The target was a type IV restriction endonuclease Mrr domain-containing protein from Sulfurovum sp. AS07-7, possibly represented here by a single domain. The binding site lay along an exposed strand and took in parts of a nearby helix, a second strand and adjoining loops. The binder was a nanobody of 124 residues.

Target sequence: MKELVELLAKKGIVFKSLKSIDASKLKSRKKIDIYIGVDLKNSYCALFQIYKKSRFIKKDANEVVELVQRLETFNESKIKFRYIIIKSPICSKAKLFLEENDFKVVEKIDAVS

Starting nanobody: QVQLQESGGGLVQAGGSLRLSCTVSGRISIVNTMGWFRQAAGKGREFVAAMDNVYGNTYHTDSVKGRFTISKDSAKNTMYLQMNSLKPEDTAVYYCAHSNEYDLDNIPGILDNWGQGTQVTVSS

All structures and binding effects described here were inferred by computation, not observed. Numbering runs sequentially along each chain rather than by an antibody scheme.

At the start, the binder's CDR3 loop paired its backbone with target Lys16 and Leu18. CDR2 met target Val5, Val14, Phe15 and Leu18, while CDR1 reached target Leu18 and Tyr35.

## Mutant 1: N32L and T33A

These swaps changed two CDR1 residues, Asn32 and Thr33, neither in steady contact with the target. The mutant ranked higher, and both swaps were kept. Binder Leu32 settled against target Met1, Leu18, Lys19 and Tyr35, probably covering a hydrophobic patch, while binder Ala33 made no lasting contact. The pose shifted: binder Arg27 and Ser29 engaged target Asp33, and binder Val31 and Asp105 lost their contacts.

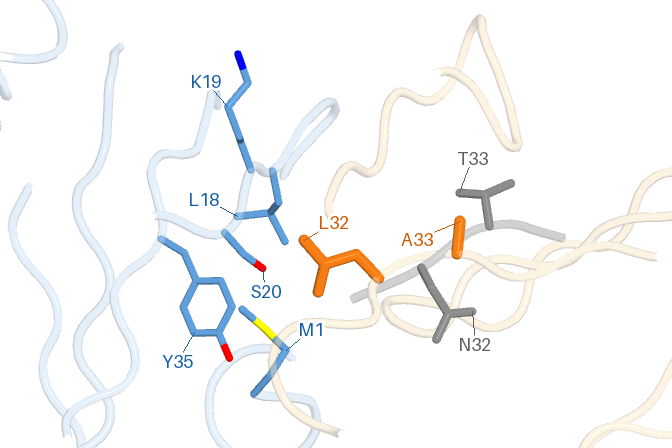
N32L and T33A near target Met1, Leu18, Lys19 and Tyr35, with old side chains gray, new ones orange and target residues blue. In every panel, a dashed line is a polar contact in that particular model; the text counts only contacts that most of the models share.

## Mutant 2: S29N and Y102R

Binder Ser29 had hydrogen-bonded to target Asp33 and Tyr35. Binder Tyr102 had rested on target Lys16 and Ser17, pairing its backbone with Leu18. Predicted affinity decreased sharply, and no reliable pose emerged. An arginine near the target's lysines may have been repelled, although neither swap was tested alone.

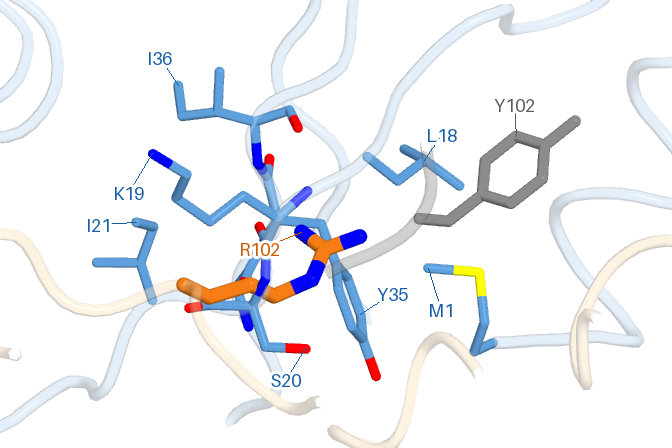
Y102R laid onto the earlier pose, with target Leu18, Lys19, Ser20 and Tyr35.

## Mutant 3: L32H and Y102T

Histidine replaced binder Leu32, which had covered the patch around target Leu18 and Tyr35, and threonine replaced binder Tyr102 beside target Lys16 and Ser17. This pair ranked far lower than the best design so far and could not be placed with confidence. A polar ring plausibly suited the patch less well than leucine did.

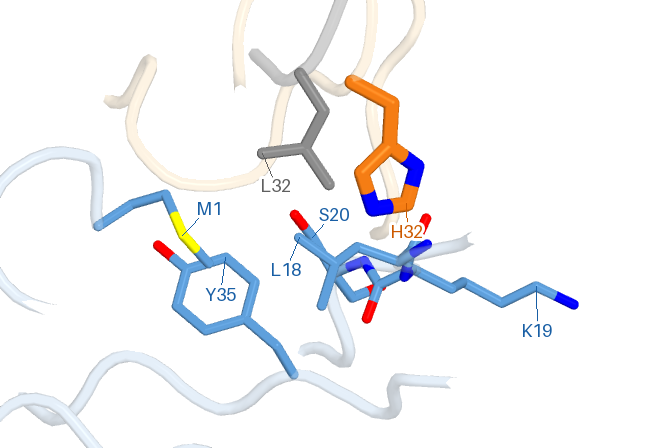
L32H laid onto the earlier pose, near target Met1, Leu18, Lys19 and Tyr35.

## Mutant 4: Y55L and L104V

In CDR2, Tyr55 had touched target Val5 and Val14 and hydrogen-bonded to the Phe15 backbone. In CDR3, Leu104 had held target Lys16 through packing and a backbone bond. The modelled interface deteriorated badly, leaving the pose uncertain. Leucine lacked tyrosine's hydroxyl and valine had a shorter reach, so either swap could have loosened the fit.

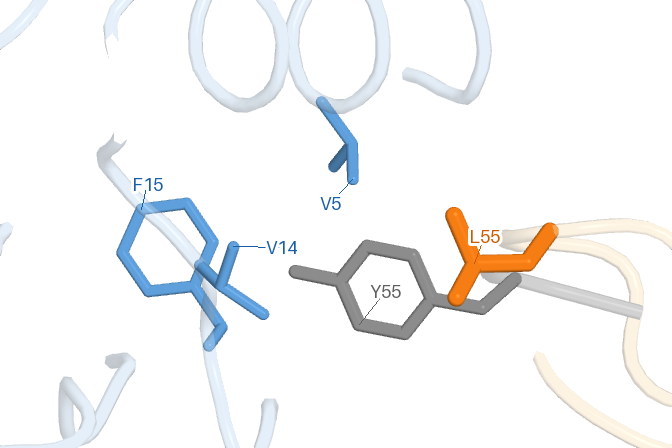
Y55L with target Val5, Val14 and Phe15.

## Mutant 5: R27K and Y102R

Binder Arg27 had formed a salt bridge with target Asp33 and a hydrogen bond to the Ile32 backbone, while binder Tyr102 had lain along target Lys16 to Leu18. The mutant ranked far lower, with no dependable pose. Lysine preserved the charge at position 27, so suspicion fell on Y102R, shared with mutant 2.

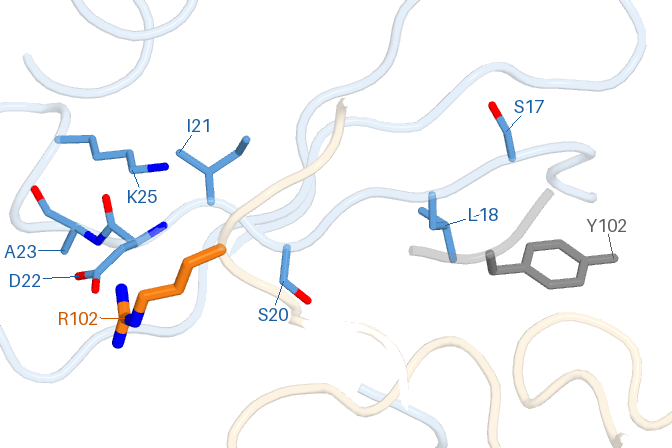
Y102R laid onto the earlier pose, with target Ser17, Leu18, Ser20 and Asp22.

## Mutant 6: Y55F and D103Y

One swap removed the hydroxyl of binder Tyr55, the partner of the target Phe15 backbone. The other enlarged binder Asp103, which had touched target Ser17. Predicted affinity decreased greatly, and the binding geometry was unresolved. Either a lost hydrogen bond or crowding by the new ring could have been responsible.

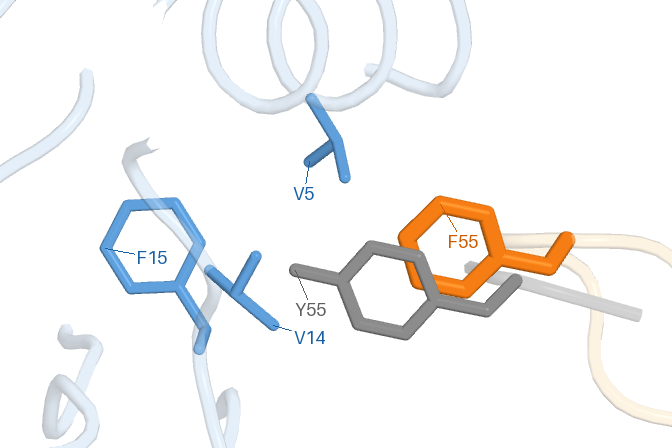
Y55F beside target Val5, Val14 and Phe15.

## Mutant 7: Y102I and L104Y

Both swaps fell in CDR3, where Tyr102 had leaned on target Lys16 and Ser17, and Leu104 on the same lysine. The modelled interface improved, and the pair was carried forward. Binder Ile102 kept only the backbone bond to target Leu18, whereas binder Tyr104 retained both bonding and packing with target Lys16. Its ring may have covered the lysine's long hydrocarbon chain better, but no new contact explained the gain.

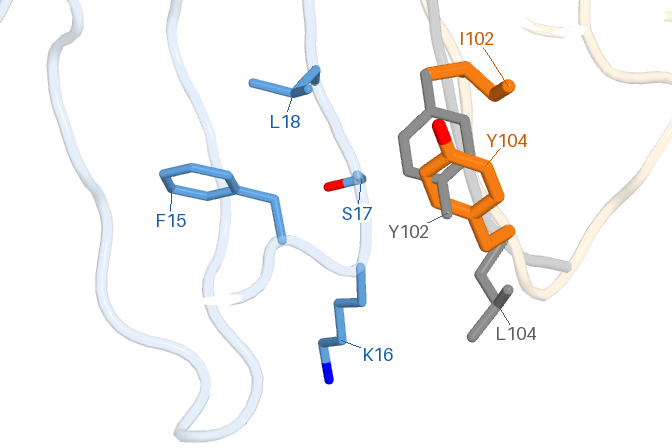
Y102I and L104Y along target Phe15, Lys16, Ser17 and Leu18.

## Mutant 8: I30L and I110V

Ile30 in CDR1 had touched target Ser20 and bonded to it through its own backbone; Ile110 in CDR3 had no steady target partner. The mutant ranked higher and became the best design so far. Binder Leu30 kept the bond but now lay against target Asp22, and binder Leu32 and Asn100 gained contacts with target Ser20. Leucine's different branching perhaps let the loops settle closer, though binder Val110, still out of contact, could have helped indirectly.

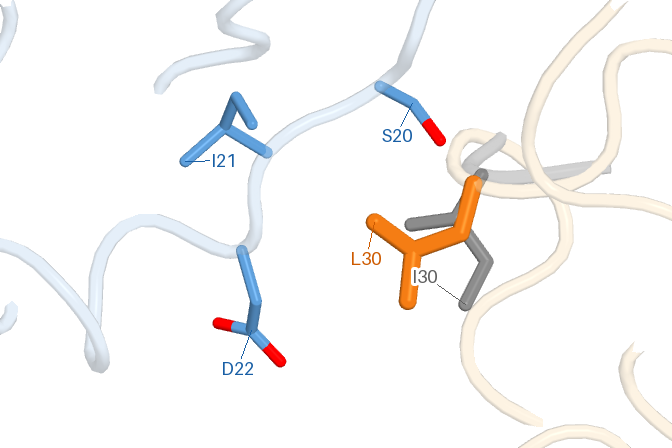
I30L near target Ser20, Ile21 and Asp22.

## Mutant 9: V31I and E101V

Binder Val31 no longer had a stable target contact, and binder Glu101 had rested against target Lys19. Predicted affinity was essentially unchanged, so neither swap was kept. Binder Ile31 stayed out of contact and binder Val101 still touched the lysine, suggesting that a negative charge was dispensable there.

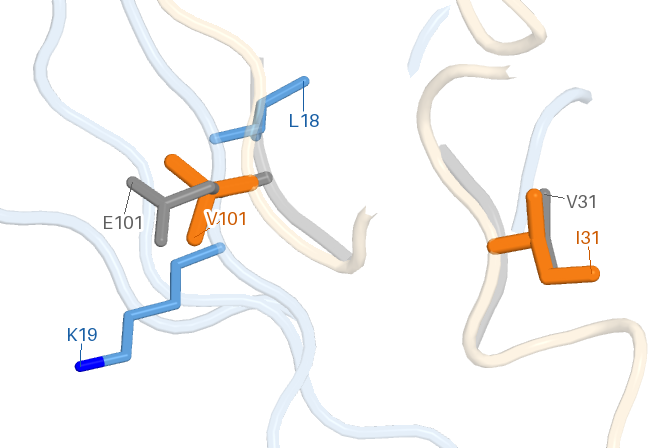
E101V and V31I with target Leu18 and Lys19.

## Mutant 10: V54I and N100L

Val54 in CDR2 had sat against target Val5 and Leu18, and Asn100 in CDR3 had bonded through its backbone to target Ser20. The mutant ranked lower. Binder Ile54 additionally reached target Tyr35, but binder Ser29 lost its bond to that tyrosine, and binder Leu100 kept only the backbone pairing with target Ser20. Extra hydrophobic contact apparently did not repay the lost hydrogen bonds.

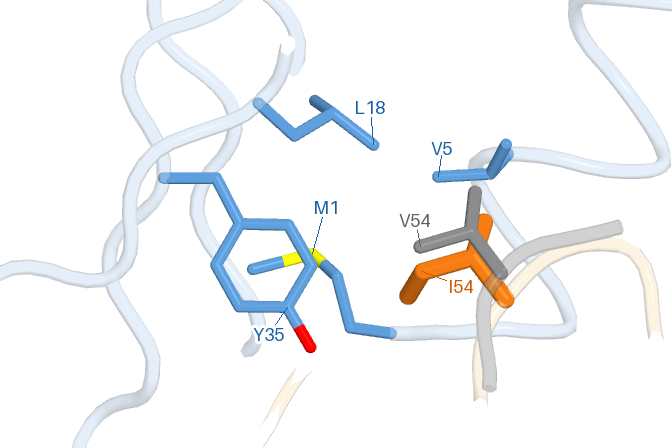
V54I among target Met1, Val5, Leu18 and Tyr35.

## Mutant 11: S29T and L32A

Binder Ser29 had bonded to target Asp33 and Tyr35, while binder Leu32 had spanned target Leu18, Lys19, Ser20 and Tyr35. A large decrease in predicted affinity followed. Binder Thr29 held on to target Asp33 alone, and binder Ala32 only grazed target Tyr35. Uncovering the hydrophobic patch was the likeliest cost.

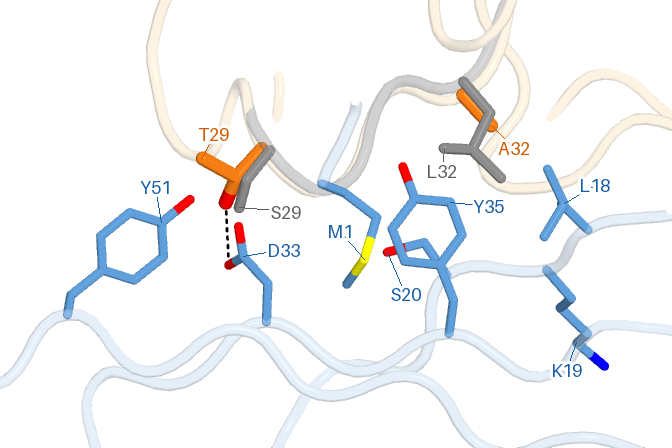
S29T and L32A with target Leu18, Lys19, Asp33 and Tyr35.

## Mutant 12: Y55G and I102F

Glycine replaced binder Tyr55, which had contacted target Val5 and Phe15, and phenylalanine replaced binder Ile102, the backbone partner of target Leu18. The modelled interface deteriorated severely. Binder Phe102 preserved the pairing, but binder Gly55 had no lasting contact, which pointed to the missing tyrosine as the larger problem.

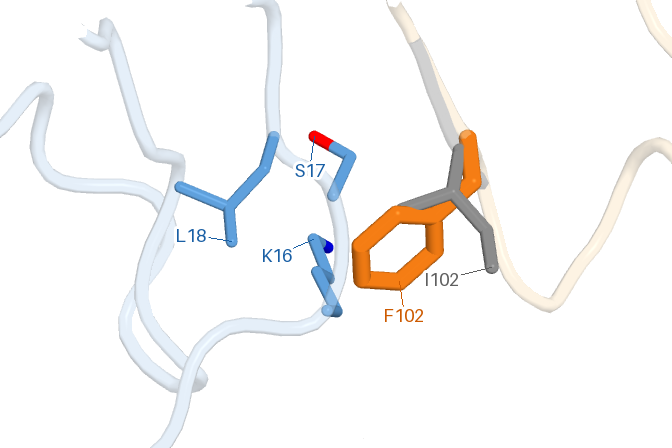
I102F beside target Lys16, Ser17 and Leu18.

## Mutant 13: S29R and N100A

These swaps altered binder Ser29, bonded to target Asp33 and Tyr35, and binder Asn100, bonded to target Ser20. The mutant ranked about level with the best design so far and was set aside. Binder Arg29 formed a salt bridge with target Asp33 and touched Tyr51, while binder Ala100 kept its backbone pairing. Other hydrogen bonds to target Ser20 and Tyr35 disappeared, perhaps cancelling the gains.

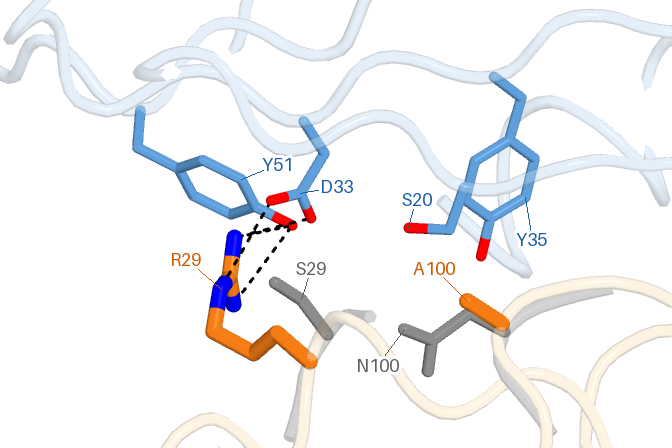
S29R and N100A with target Ser20, Asp33, Tyr35 and Tyr51.

## Mutant 14: L30E and N100G

Binder Leu30 had lain against target Asp22, and both it and binder Asn100 had bonded to target Ser20. Predicted affinity decreased steeply. Binder Glu30 put a negative charge beside target Asp22, making repulsion a likely cause. Binder Gly100 kept its backbone pairing but may have made CDR3 too flexible.

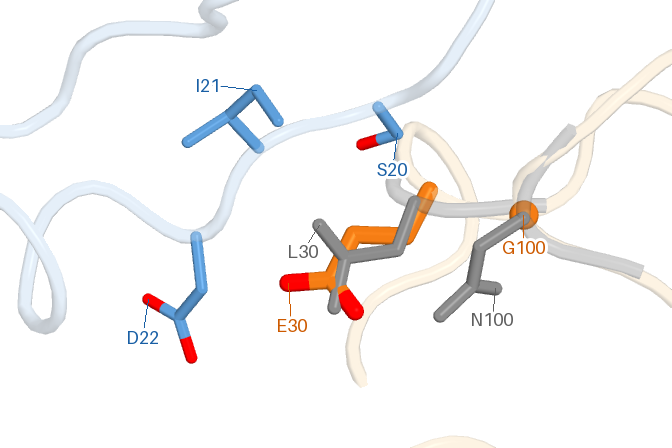
N100G and L30E near target Ser20, Ile21 and Asp22.

## Mutant 15: L32I and E101M

Binder Leu32 had covered target Leu18 to Ser20 and Tyr35, and binder Glu101 had touched target Lys19. The mutant ranked far lower and yielded no trustworthy pose. Since position 101 had tolerated valine, isoleucine's branching close to the backbone at position 32 was a plausible cause, though methionine could not be cleared.

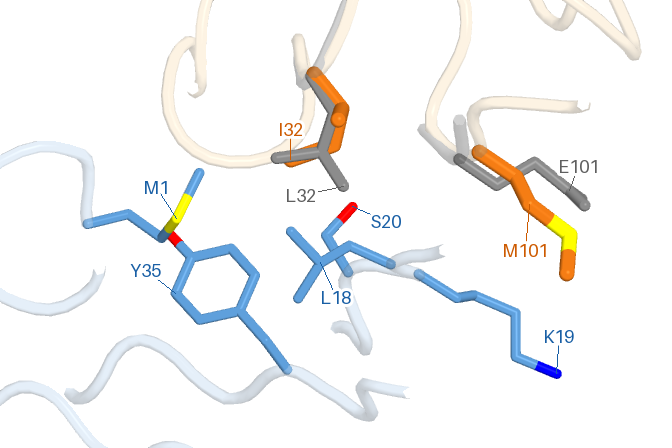
L32I and E101M laid onto the earlier pose, near target Leu18, Lys19 and Tyr35.

## Mutant 16: I102Y and D112E

Tyrosine returned in place of binder Ile102, which had only paired with the target Leu18 backbone, and glutamate replaced Asp112, a CDR3 residue without steady target contact. Predicted affinity stayed about the same, and the swaps were not retained. Binder Tyr102 regained its packing against target Lys16 and Ser17. This hinted that mutant 7 had owed more to L104Y than to Y102I.

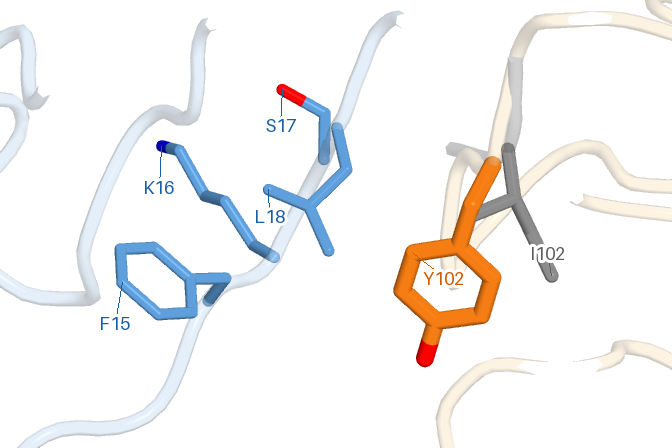
I102Y along target Phe15, Lys16, Ser17 and Leu18.

## Mutant 17: D103G and Y104L

Binder Asp103 had rested on target Ser17, and binder Tyr104 on target Lys16. With both made smaller, the modelled interface deteriorated greatly. Binder Gly103 only brushed the strand, while binder Leu104 kept its bond and packing with the lysine. Added flexibility and the loss of the ring may both have contributed.

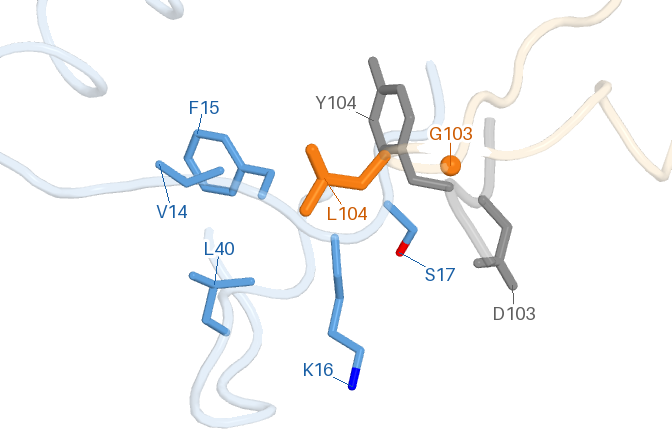
Y104L and D103G with target Val14, Phe15, Lys16 and Ser17.

## Mutant 18: V54T and E101D

Threonine replaced binder Val54, which had contacted target Val5 and Leu18, and aspartate shortened binder Glu101 beside target Lys19. The mutant ranked far lower. Both new residues kept the same partners, so the contacts did not explain so large a drop. Burying a hydroxyl against a hydrophobic surface was one possible penalty.

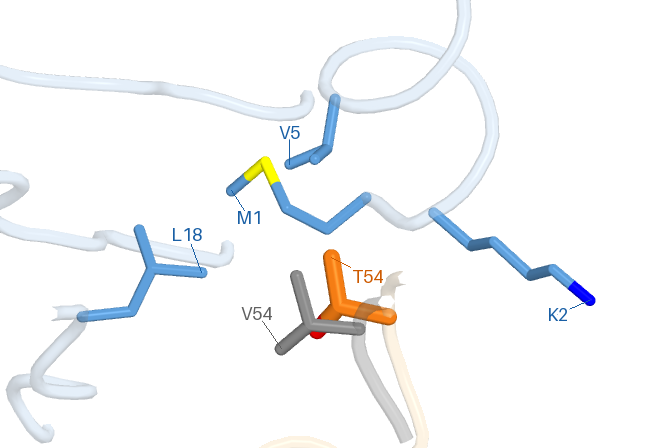
V54T among target Met1, Lys2, Val5 and Leu18.

## The final design and what the target favored

The overall best was mutant 8, carrying I30L, N32L, T33A, Y102I, L104Y and I110V. It ranked far higher than the starting nanobody, and its interface was predicted with confidence.

Final nanobody: QVQLQESGGGLVQAGGSLRLSCTVSGRISLVLAMGWFRQAAGKGREFVAAMDNVYGNTYHTDSVKGRFTISKDSAKNTMYLQMNSLKPEDTAVYYCAHSNEIDYDNIPGVLDNWGQGTQVTVSS

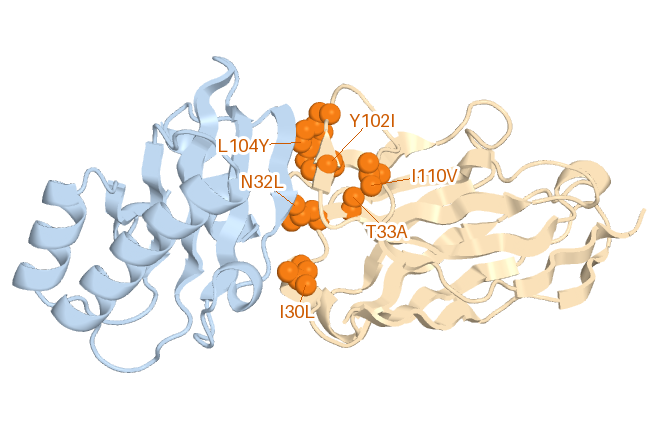
The final complex, with the target pale blue, the binder pale orange and side chains that differ from the start as orange spheres.

The predictions favored a binder whose CDR3 ran along the target strand, with the backbones of positions 100, 102 and 104 bonded to target Ser20, Leu18 and Lys16. Along this loop they supported Asn100, isoleucine or tyrosine at 102, Asp103 and Tyr104, while position 101 accepted glutamate or valine.

In CDR1, they favored leucine at 32 over target Leu18 and Tyr35, leucine at 30 beside target Asp22, and serine or arginine at 29 facing target Asp33. Binder Arg27 supplied a salt bridge, which in the final model went to target Asp22. In CDR2, they favored the compact, hydrophobic Val54, and Tyr55 with its hydrogen bond to the target Phe15 backbone.

Because swaps came in pairs, blame for any single one remained an inference. Still, the predictions argued against a smaller, polar or differently branched residue at binder position 32, an acid at 30, arginine at 102, a polar side chain at 54, any tested replacement of Tyr55, and glycine in the strand-pairing stretch of CDR3.